# Nanobody variants against galactoside O-acetyltransferase

Target, a bacterial galactoside O-acetyltransferase: MGLNCRVNGPLKIGNDVMIGPDVMIFTQNHKHDRLDIPMRLQTDPKRPVVIEDDVWIGARVIVLPGVTIHKGAIVGAGAVVTKDVPEYAIVGGNPAKVIKYRDGRKV

Starting nanobody: QVQLQESGGGLVMTGGSLRLSCAVSGRISDNYVFAWFRQAPGKEREFVSIMSWILGITYSADSVKDRFTISRDKTKNTVYLQMNSLKPEDTAVYYCAANELDLKFKLSKPSKYAYWGQGTQVTVSS

Predicted complex (target, then binder):
Amino acid sequence: MGLNCRVNGPLKIGNDVMIGPDVMIFTQNHKHDRLDIPMRLQTDPKRPVVIEDDVWIGARVIVLPGVTIHKGAIVGAGAVVTKDVPEYAIVGGNPAKVIKYRDGRKV
Amino acid sequence: QVQLQESGGGLVMTGGSLRLSCAVSGRISDNYVFAWFRQAPGKEREFVSIMSWILGITYSADSVKDRFTISRDKTKNTVYLQMNSLKPEDTAVYYCAANELDLKFKLSKPSKYAYWGQGTQVTVSS
């Protein structure tokens, strides 16, 4: 069901994580602040992505570099996660926004 | 409070397809998840697939993820399991289960589900 936590890369995944098909997780952006060289030749430093315990990620979600998806979060299908997702948040859309919280917290 | 009734089981040849239905009666809140479990003779009940009711996101066990698809029809309050490319090892009683998504994860565990159907037999012959 879930994935065990892994330590040896730019992606850390906690326990009991469910990840749908066709999810893309990026740990590197192309640099785009240099107009005198092609974008494919500009690389950003790697930025780890952290997916904490008890997270459920829907199909075709895109996760950008440096994002932490906190414990118990749920990410709707097709979402583009550009910023950290708070614990127990249910998010969706592009860019992903909090729709509600599992723990009753107000949006 | 929901009640669940499975249907659509039966005998099918290896390589065939079946579509199971789980009719849901009662009140479904936004936080409900629905899952399919199966139990072969002499084995423990095992997780097959899960879906969130309102979001429609899904997750399936590795052994079936390329062959089985969970879905729903909100207008009919029905959850489905489309089973393709069936194999003899898929022979089992299939159960629909439901629970509200709570703050603890482990929804692959049967003990975490409050509501169960009676099961429908699927038999895959050689």

The target site consisted mostly of loops, with nonpolar residues such as Met18, Trp56 and Ile74 alongside charged ones such as Asp16, Lys100 and Arg102. The nanobody approached it mainly through its CDR2 and CDR3 loops. Numbering is sequential along each chain and follows no antibody scheme.

All structures and binding outcomes were computed, and none came from measurement. Each trial was compared with the parent sequence, the best design up to that point, which changed only where stated.

## Nonpolar contacts of CDR2 and CDR3

In trial 1, isoleucine in place of Tyr59 was predicted to destabilize the complex greatly. This CDR2 tyrosine had rested against target Met18 and Ile19, and the variant could not be placed reliably. A shorter, branched side chain probably could not cover the same surface as the ring.

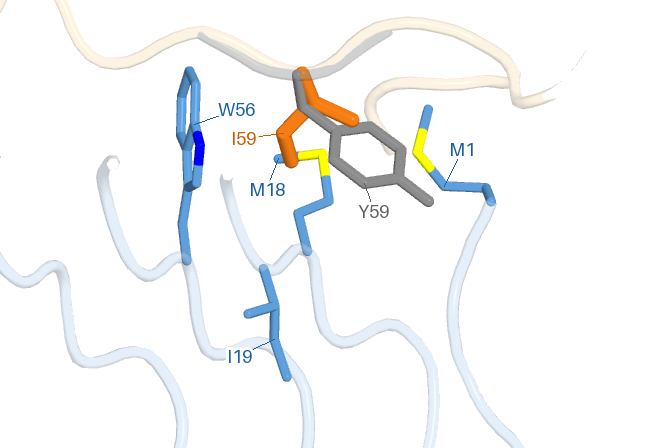
Isoleucine (orange) in place of Tyr59 (gray), overlaid on the parent pose, with target Met18, Ile19 and Trp56 in blue. Here and below, any dashes link polar atoms that lie close in one sampled model; the discussion ignores those that don't recur across predictions.

Trial 2, with glutamate in place of Leu101, scored far below the parent sequence. The CDR3 leucine had contacted target Ile74 and Arg102, and no dependable binding mode remained. Although glutamate can pair with arginine, burying a charge beside Ile74 was probably too costly.

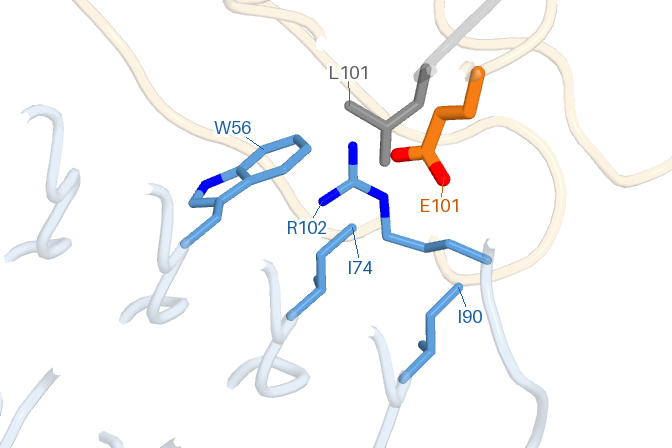
Glutamate in place of Leu101, with target Trp56, Ile74, Ile90 and Arg102.

Tyrosine in place of Ile57, in trial 3, was computed to be highly unfavorable. The CDR2 isoleucine had fitted against target Trp56, Gly58, Gly76 and Ala77, whereas the variant's position was uncertain. Glycines let a side chain approach the backbone closely, and a large, rigid ring may not have fitted there.

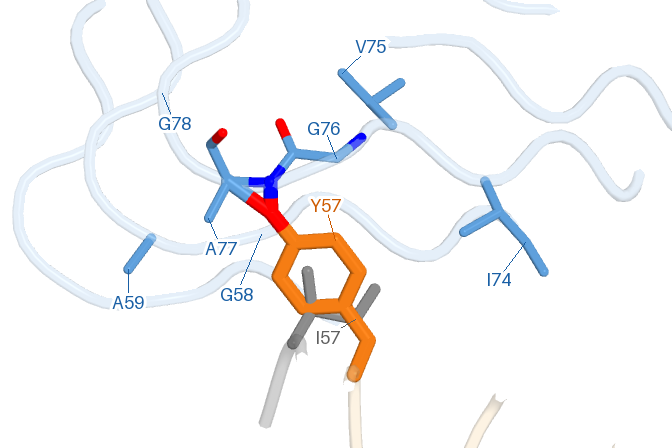
Tyrosine in place of binder Ile57, with target Gly58, Ile74, Gly76 and Ala77.

With glutamate in place of Leu103, the trial 4 variant was predicted to bind more tightly and became the parent sequence. This CDR3 position kept its contacts with target Tyr88 and Asp103 but lost Arg102. Binder Phe105 gained a backbone hydrogen bond to that arginine, while binder Lys106 lost its salt bridge to target Asp16. The new bond may have helped, but the contacts did not explain why an acid suited a position beside aspartate.

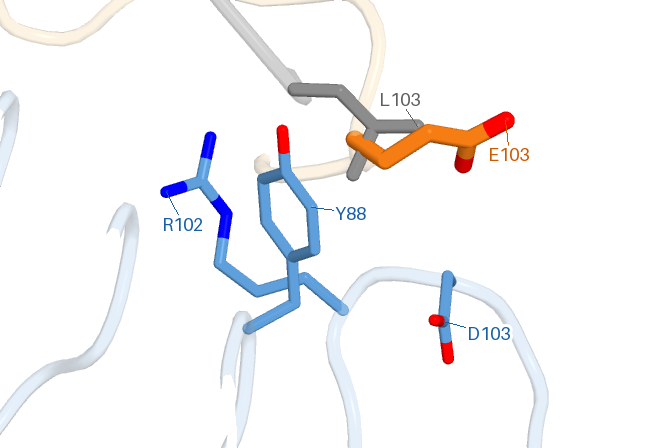
Glutamate in place of Leu103, with target Tyr88, Arg102 and Asp103.

## The surface around target Trp56

Trial 5 put valine in place of Met51 and scored far below the parent sequence. The CDR2 methionine had only grazed target Trp56, yet the variant gave no credible complex. So slight a contact did not explain the loss; methionine may instead have supported the loop's shape.

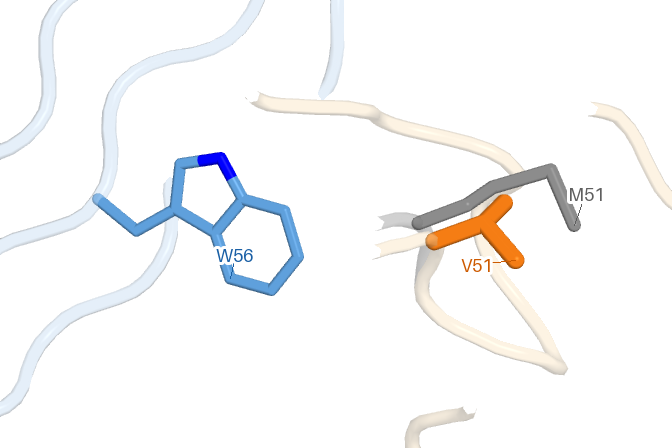
Valine in place of Met51, with target Trp56.

Trial 6 combined valine in place of Ile50 with asparagine in place of Phe105, and the variant was predicted to bind far more weakly. The smaller CDR2 residue kept target Trp56 but lost Met18, while the asparagine hydrogen-bonded to target Asp54 and Arg102. Other contacts shifted: binder Asp30 gained a salt bridge to target Lys100, but binder Tyr59 and Leu101 lost target Ile19 and Ile74, respectively. The gains apparently did not offset the lost packing, though neither mutation could be blamed alone.

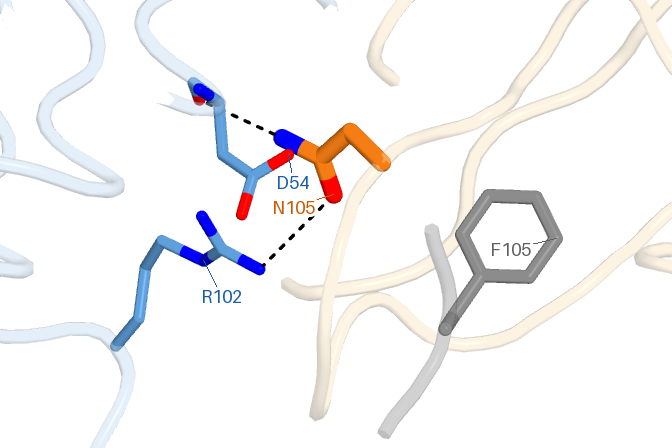
Asparagine in place of Phe105, with the parent binder overlaid on the new pose near target Asp54 and Arg102.

Aspartate in place of Thr58 scored about level with the parent sequence in trial 7. Both residues only brushed target Trp56, suggesting that this CDR2 side chain contributed little.

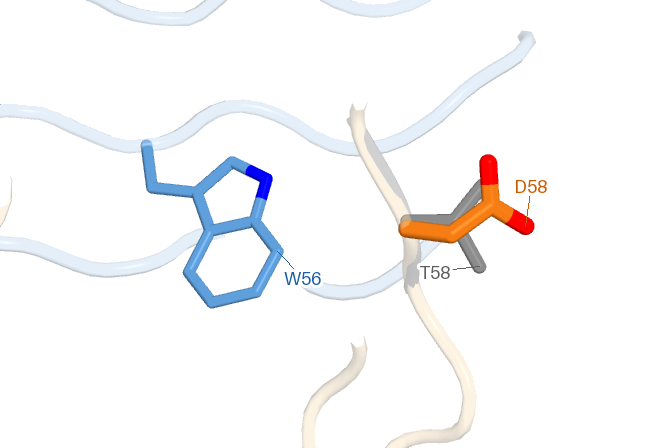
Aspartate in place of Thr58, with target Trp56.

Trial 8 introduced phenylalanine in place of Ile57, leucine in place of Glu103 and proline in place of Leu107, a set computed to be strongly unfavorable. No reliable arrangement emerged. Leu107 in CDR3 had contacted target Met18, Asp54 and Trp56, with a backbone hydrogen bond to Asp54. Proline, which lacks an amide hydrogen, could have disrupted that bond, and the ring at position 57 could have fitted poorly, as suspected for tyrosine. The set also reversed the favorable mutation at position 103.

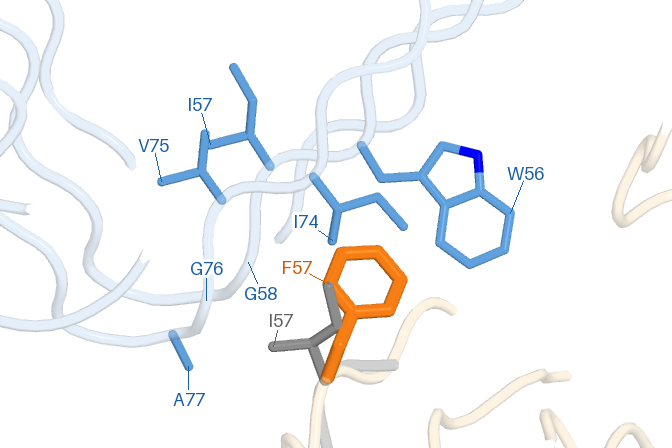
Phenylalanine in place of binder Ile57, with target Trp56, Gly58, Ile74 and Gly76.

In trial 9, tyrosine in place of Ser52 and methionine in place of Ile57 were together predicted to stabilize the complex, and both were carried forward. Tyr52 kept target Trp56 and reached Ile90, which binder Leu55 no longer touched. Met57 retained target Trp56, Gly58 and Gly76, exchanging Ala77 for Ile74 and Val75. Binder Lys106 also gained a salt bridge to target Asp54. The ring may have covered more nonpolar surface while flexible methionine followed the target's contour, but their contributions were not separated.

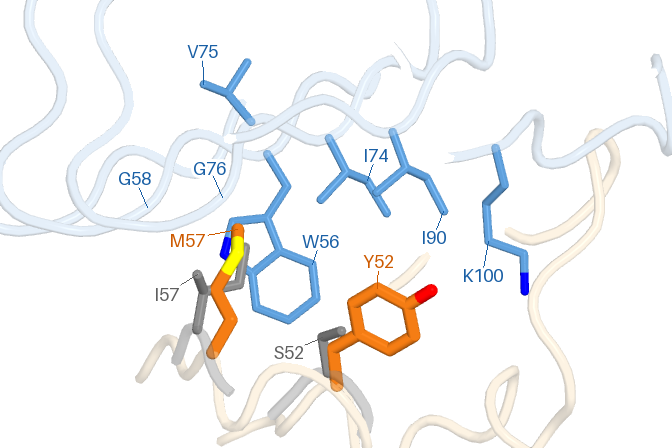
Methionine in place of binder Ile57 and tyrosine in place of Ser52, with target Trp56, Gly58, Ile74, Val75, Gly76 and Ile90.

## Charged edges and neighboring nonpolar contacts

Aspartate in place of Asn31, in trial 10, left predicted binding essentially unchanged. A hydrogen bond from this CDR1 residue to target Lys100 became a salt bridge. The added attraction may have been offset by the cost of stripping water from the charges.

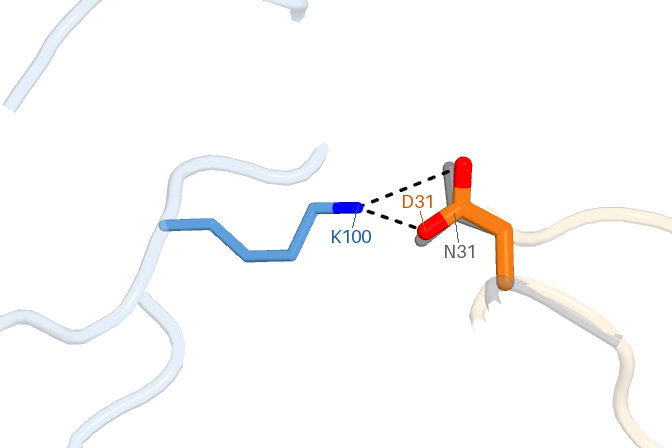
Aspartate in place of Asn31, with target Lys100.

Trial 11 combined tryptophan in place of Asp102, asparagine in place of Lys106 and methionine in place of Leu107, and scored below the parent sequence. Position 102 kept its backbone hydrogen bond to target Arg102, and position 107 still met target Met18 and Trp56. Position 106 traded its salt bridge with target Asp54 for a hydrogen bond to Asp16, and binder Glu103 came close to the like charge of target Asp103. Poorer electrostatics was a plausible cause, though no mutation was isolated.

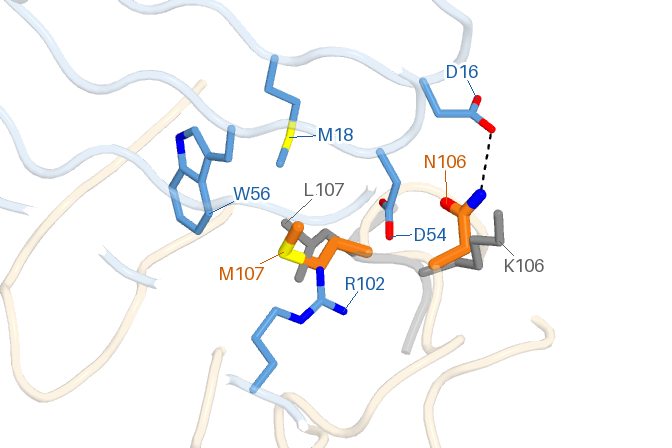
Methionine in place of Leu107 and asparagine in place of Lys106, with target Asp16, Met18, Asp54 and Trp56.

Glycine in place of Asp30 was predicted to destabilize the complex severely in trial 12. The aspartate had made only marginal contact with target Lys100, too little to explain why the variant could not be positioned with confidence. Glycine may have made CDR1 too flexible.

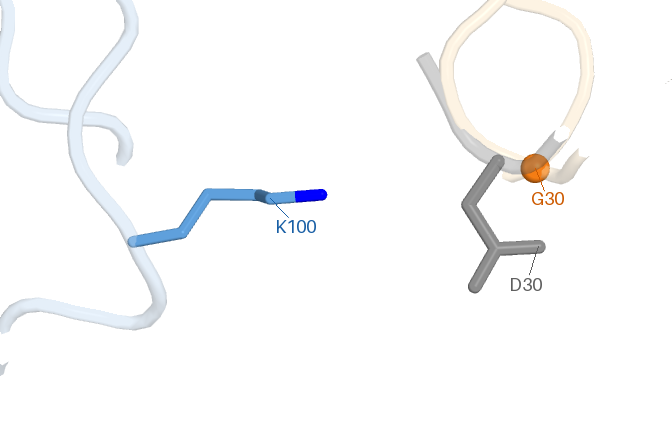
Glycine in place of Asp30, overlaid on the parent pose, with target Lys100.

In trial 13, proline in place of Leu101 was computed to be very unfavorable. The leucine had lain against target Ile74, and the variant had no well-defined placement. Proline probably both reduced that packing and constrained the CDR3 backbone.

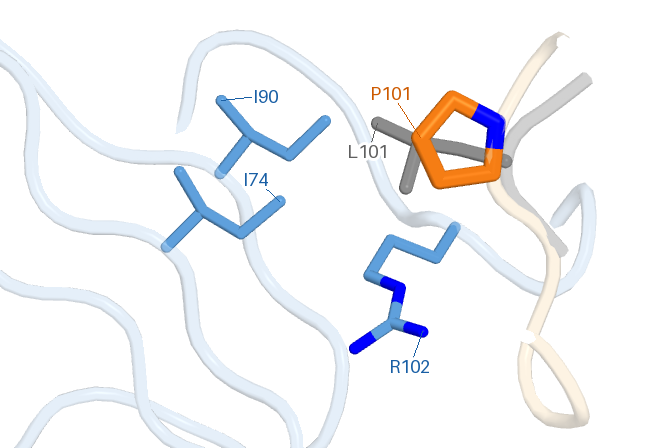
Proline in place of Leu101, with target Ile74, Ile90 and Arg102.

Trial 14, with glycine in place of Ile50 and proline in place of Leu107, scored far below the parent sequence. Both original side chains had covered target Met18 and Trp56, and no trustworthy complex was obtained without them. Lost packing or distorted loops could have been responsible, through either mutation.

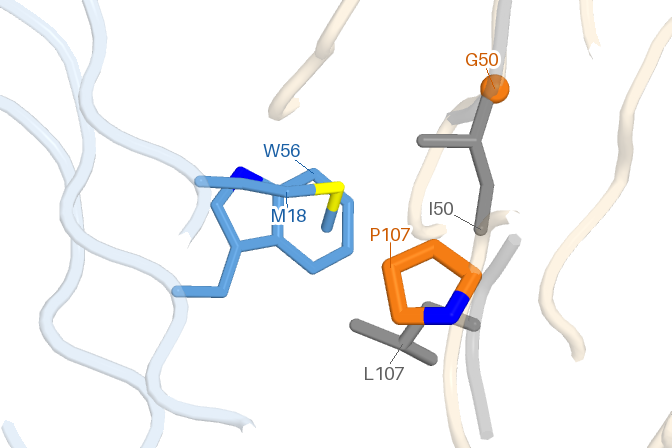
Proline in place of Leu107 and glycine in place of Ile50, overlaid on the parent pose, with target Met18 and Trp56.

Trial 15 brought together aspartate in place of Asn31, aspartate in place of Ile54 and phenylalanine in place of Tyr59; the variant was predicted to bind more tightly and became the parent sequence. Both aspartates formed salt bridges with target Lys100, giving binder position 54 a steady contact it had lacked. Phe59 kept target Met18, Ile19 and Trp56, suggesting that the hydroxyl was dispensable. Binder Met57 lost target Gly58, and binder Lys106 lost target Asp54. Because Asp31 alone had been neutral, the gain probably required at least one of the other mutations.

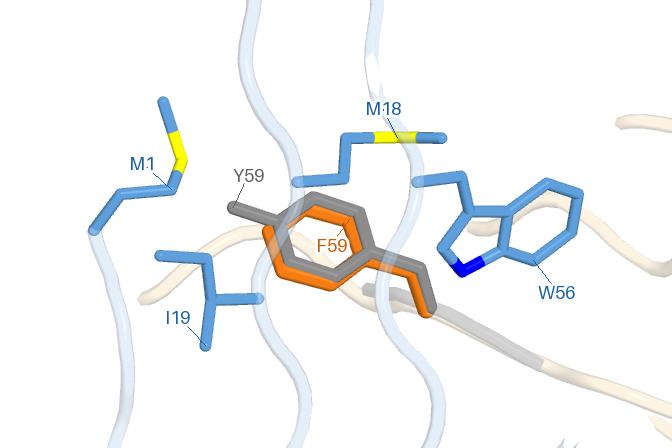
Phenylalanine in place of Tyr59, with target Met1, Met18, Ile19 and Trp56.

## The nonpolar patch and its border

In trial 16, asparagine in place of Tyr52 with phenylalanine in place of Leu101 was computed to be highly unfavorable. Asn52 kept target Trp56 but lost Ile90, while Phe101 retained target Ile74 and Arg102 and added Trp56. Either lost coverage of Ile90 or crowding by the new ring could have accounted for the result.

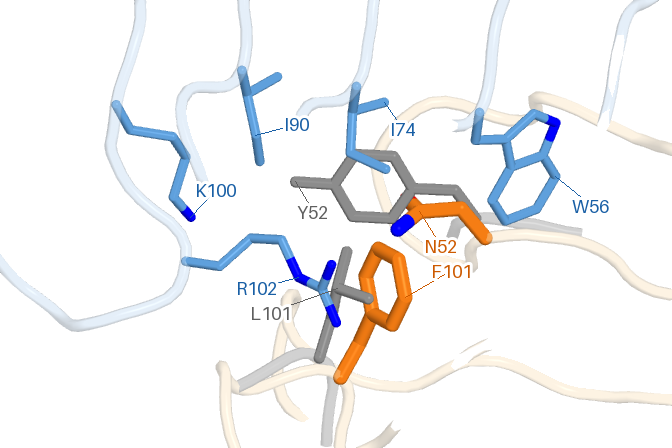
Phenylalanine in place of Leu101 and asparagine in place of Tyr52, with target Trp56, Ile74, Ile90 and Arg102.

Proline in place of Ser108 scored about the same as the parent sequence in trial 17. A glancing contact with target Asp16 disappeared, and this peripheral CDR3 position apparently tolerated a stiffer backbone.

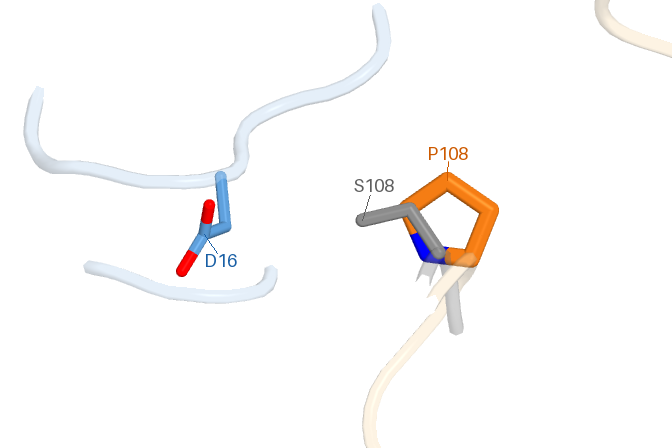
Proline in place of Ser108, with target Asp16.

With leucine in place of Ile50, the trial 18 variant was predicted to bind more weakly. Both isomers contacted target Met18 and Trp56, so the contacts did not explain the difference. Isoleucine's particular combination of length and branching may have fitted better.

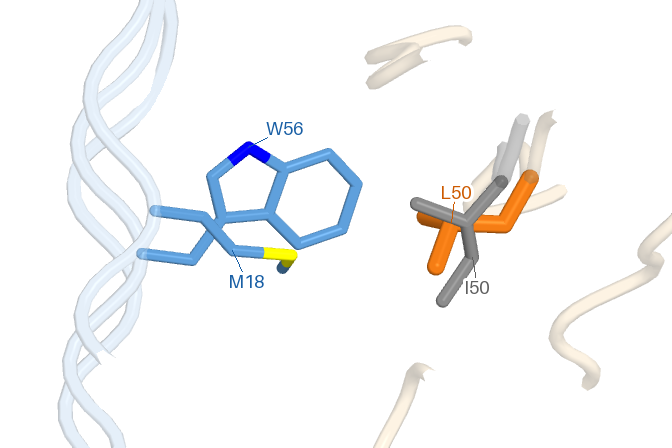
Leucine in place of Ile50, with target Met18 and Trp56.

## The whole interface

The best design came from trial 15 and differed from the start by Asp31, Tyr52, Asp54, Met57, Phe59 and Glu103. It scored far above the starting nanobody, and its interface was predicted with moderate confidence.

Final sequence: QVQLQESGGGLVMTGGSLRLSCAVSGRISDDYVFAWFRQAPGKEREFVSIMYWDLGMTFSADSVKDRFTISRDKTKNTVYLQMNSLKPEDTAVYYCAANELDEKFKLSKPSKYAYWGQGTQVTVSS

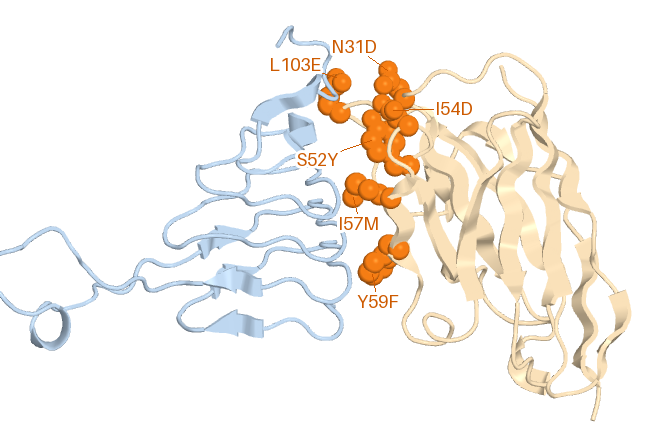
The final complex, with the target in pale blue, the binder in pale orange and side chains that differ from the start as orange spheres.

The predictions favored closely fitted nonpolar side chains around target Trp56. Binder Ile50, Leu107 and an aromatic ring at position 59 shared Trp56 and Met18, while binder Leu101 covered target Ile74. Tyrosine at binder position 52 and flexible methionine at 57, favored as a pair, extended the coverage to target Ile90 and Val75. At the edges, the preferred design placed aspartates at 31 and 54 near target Lys100, glutamate at 103 against target Tyr88, and the backbone of residues 102 and 105 in hydrogen bonds with target Arg102.

The predictions disfavored a ring at binder position 57, loss of the ring at 59, glutamate or proline at 101, and even a change of isomer at 50. Proline at 107 appeared only in strongly unfavorable combinations. They also favored keeping binder Asp30 and Met51, where single mutations were costly despite minimal contact with the target.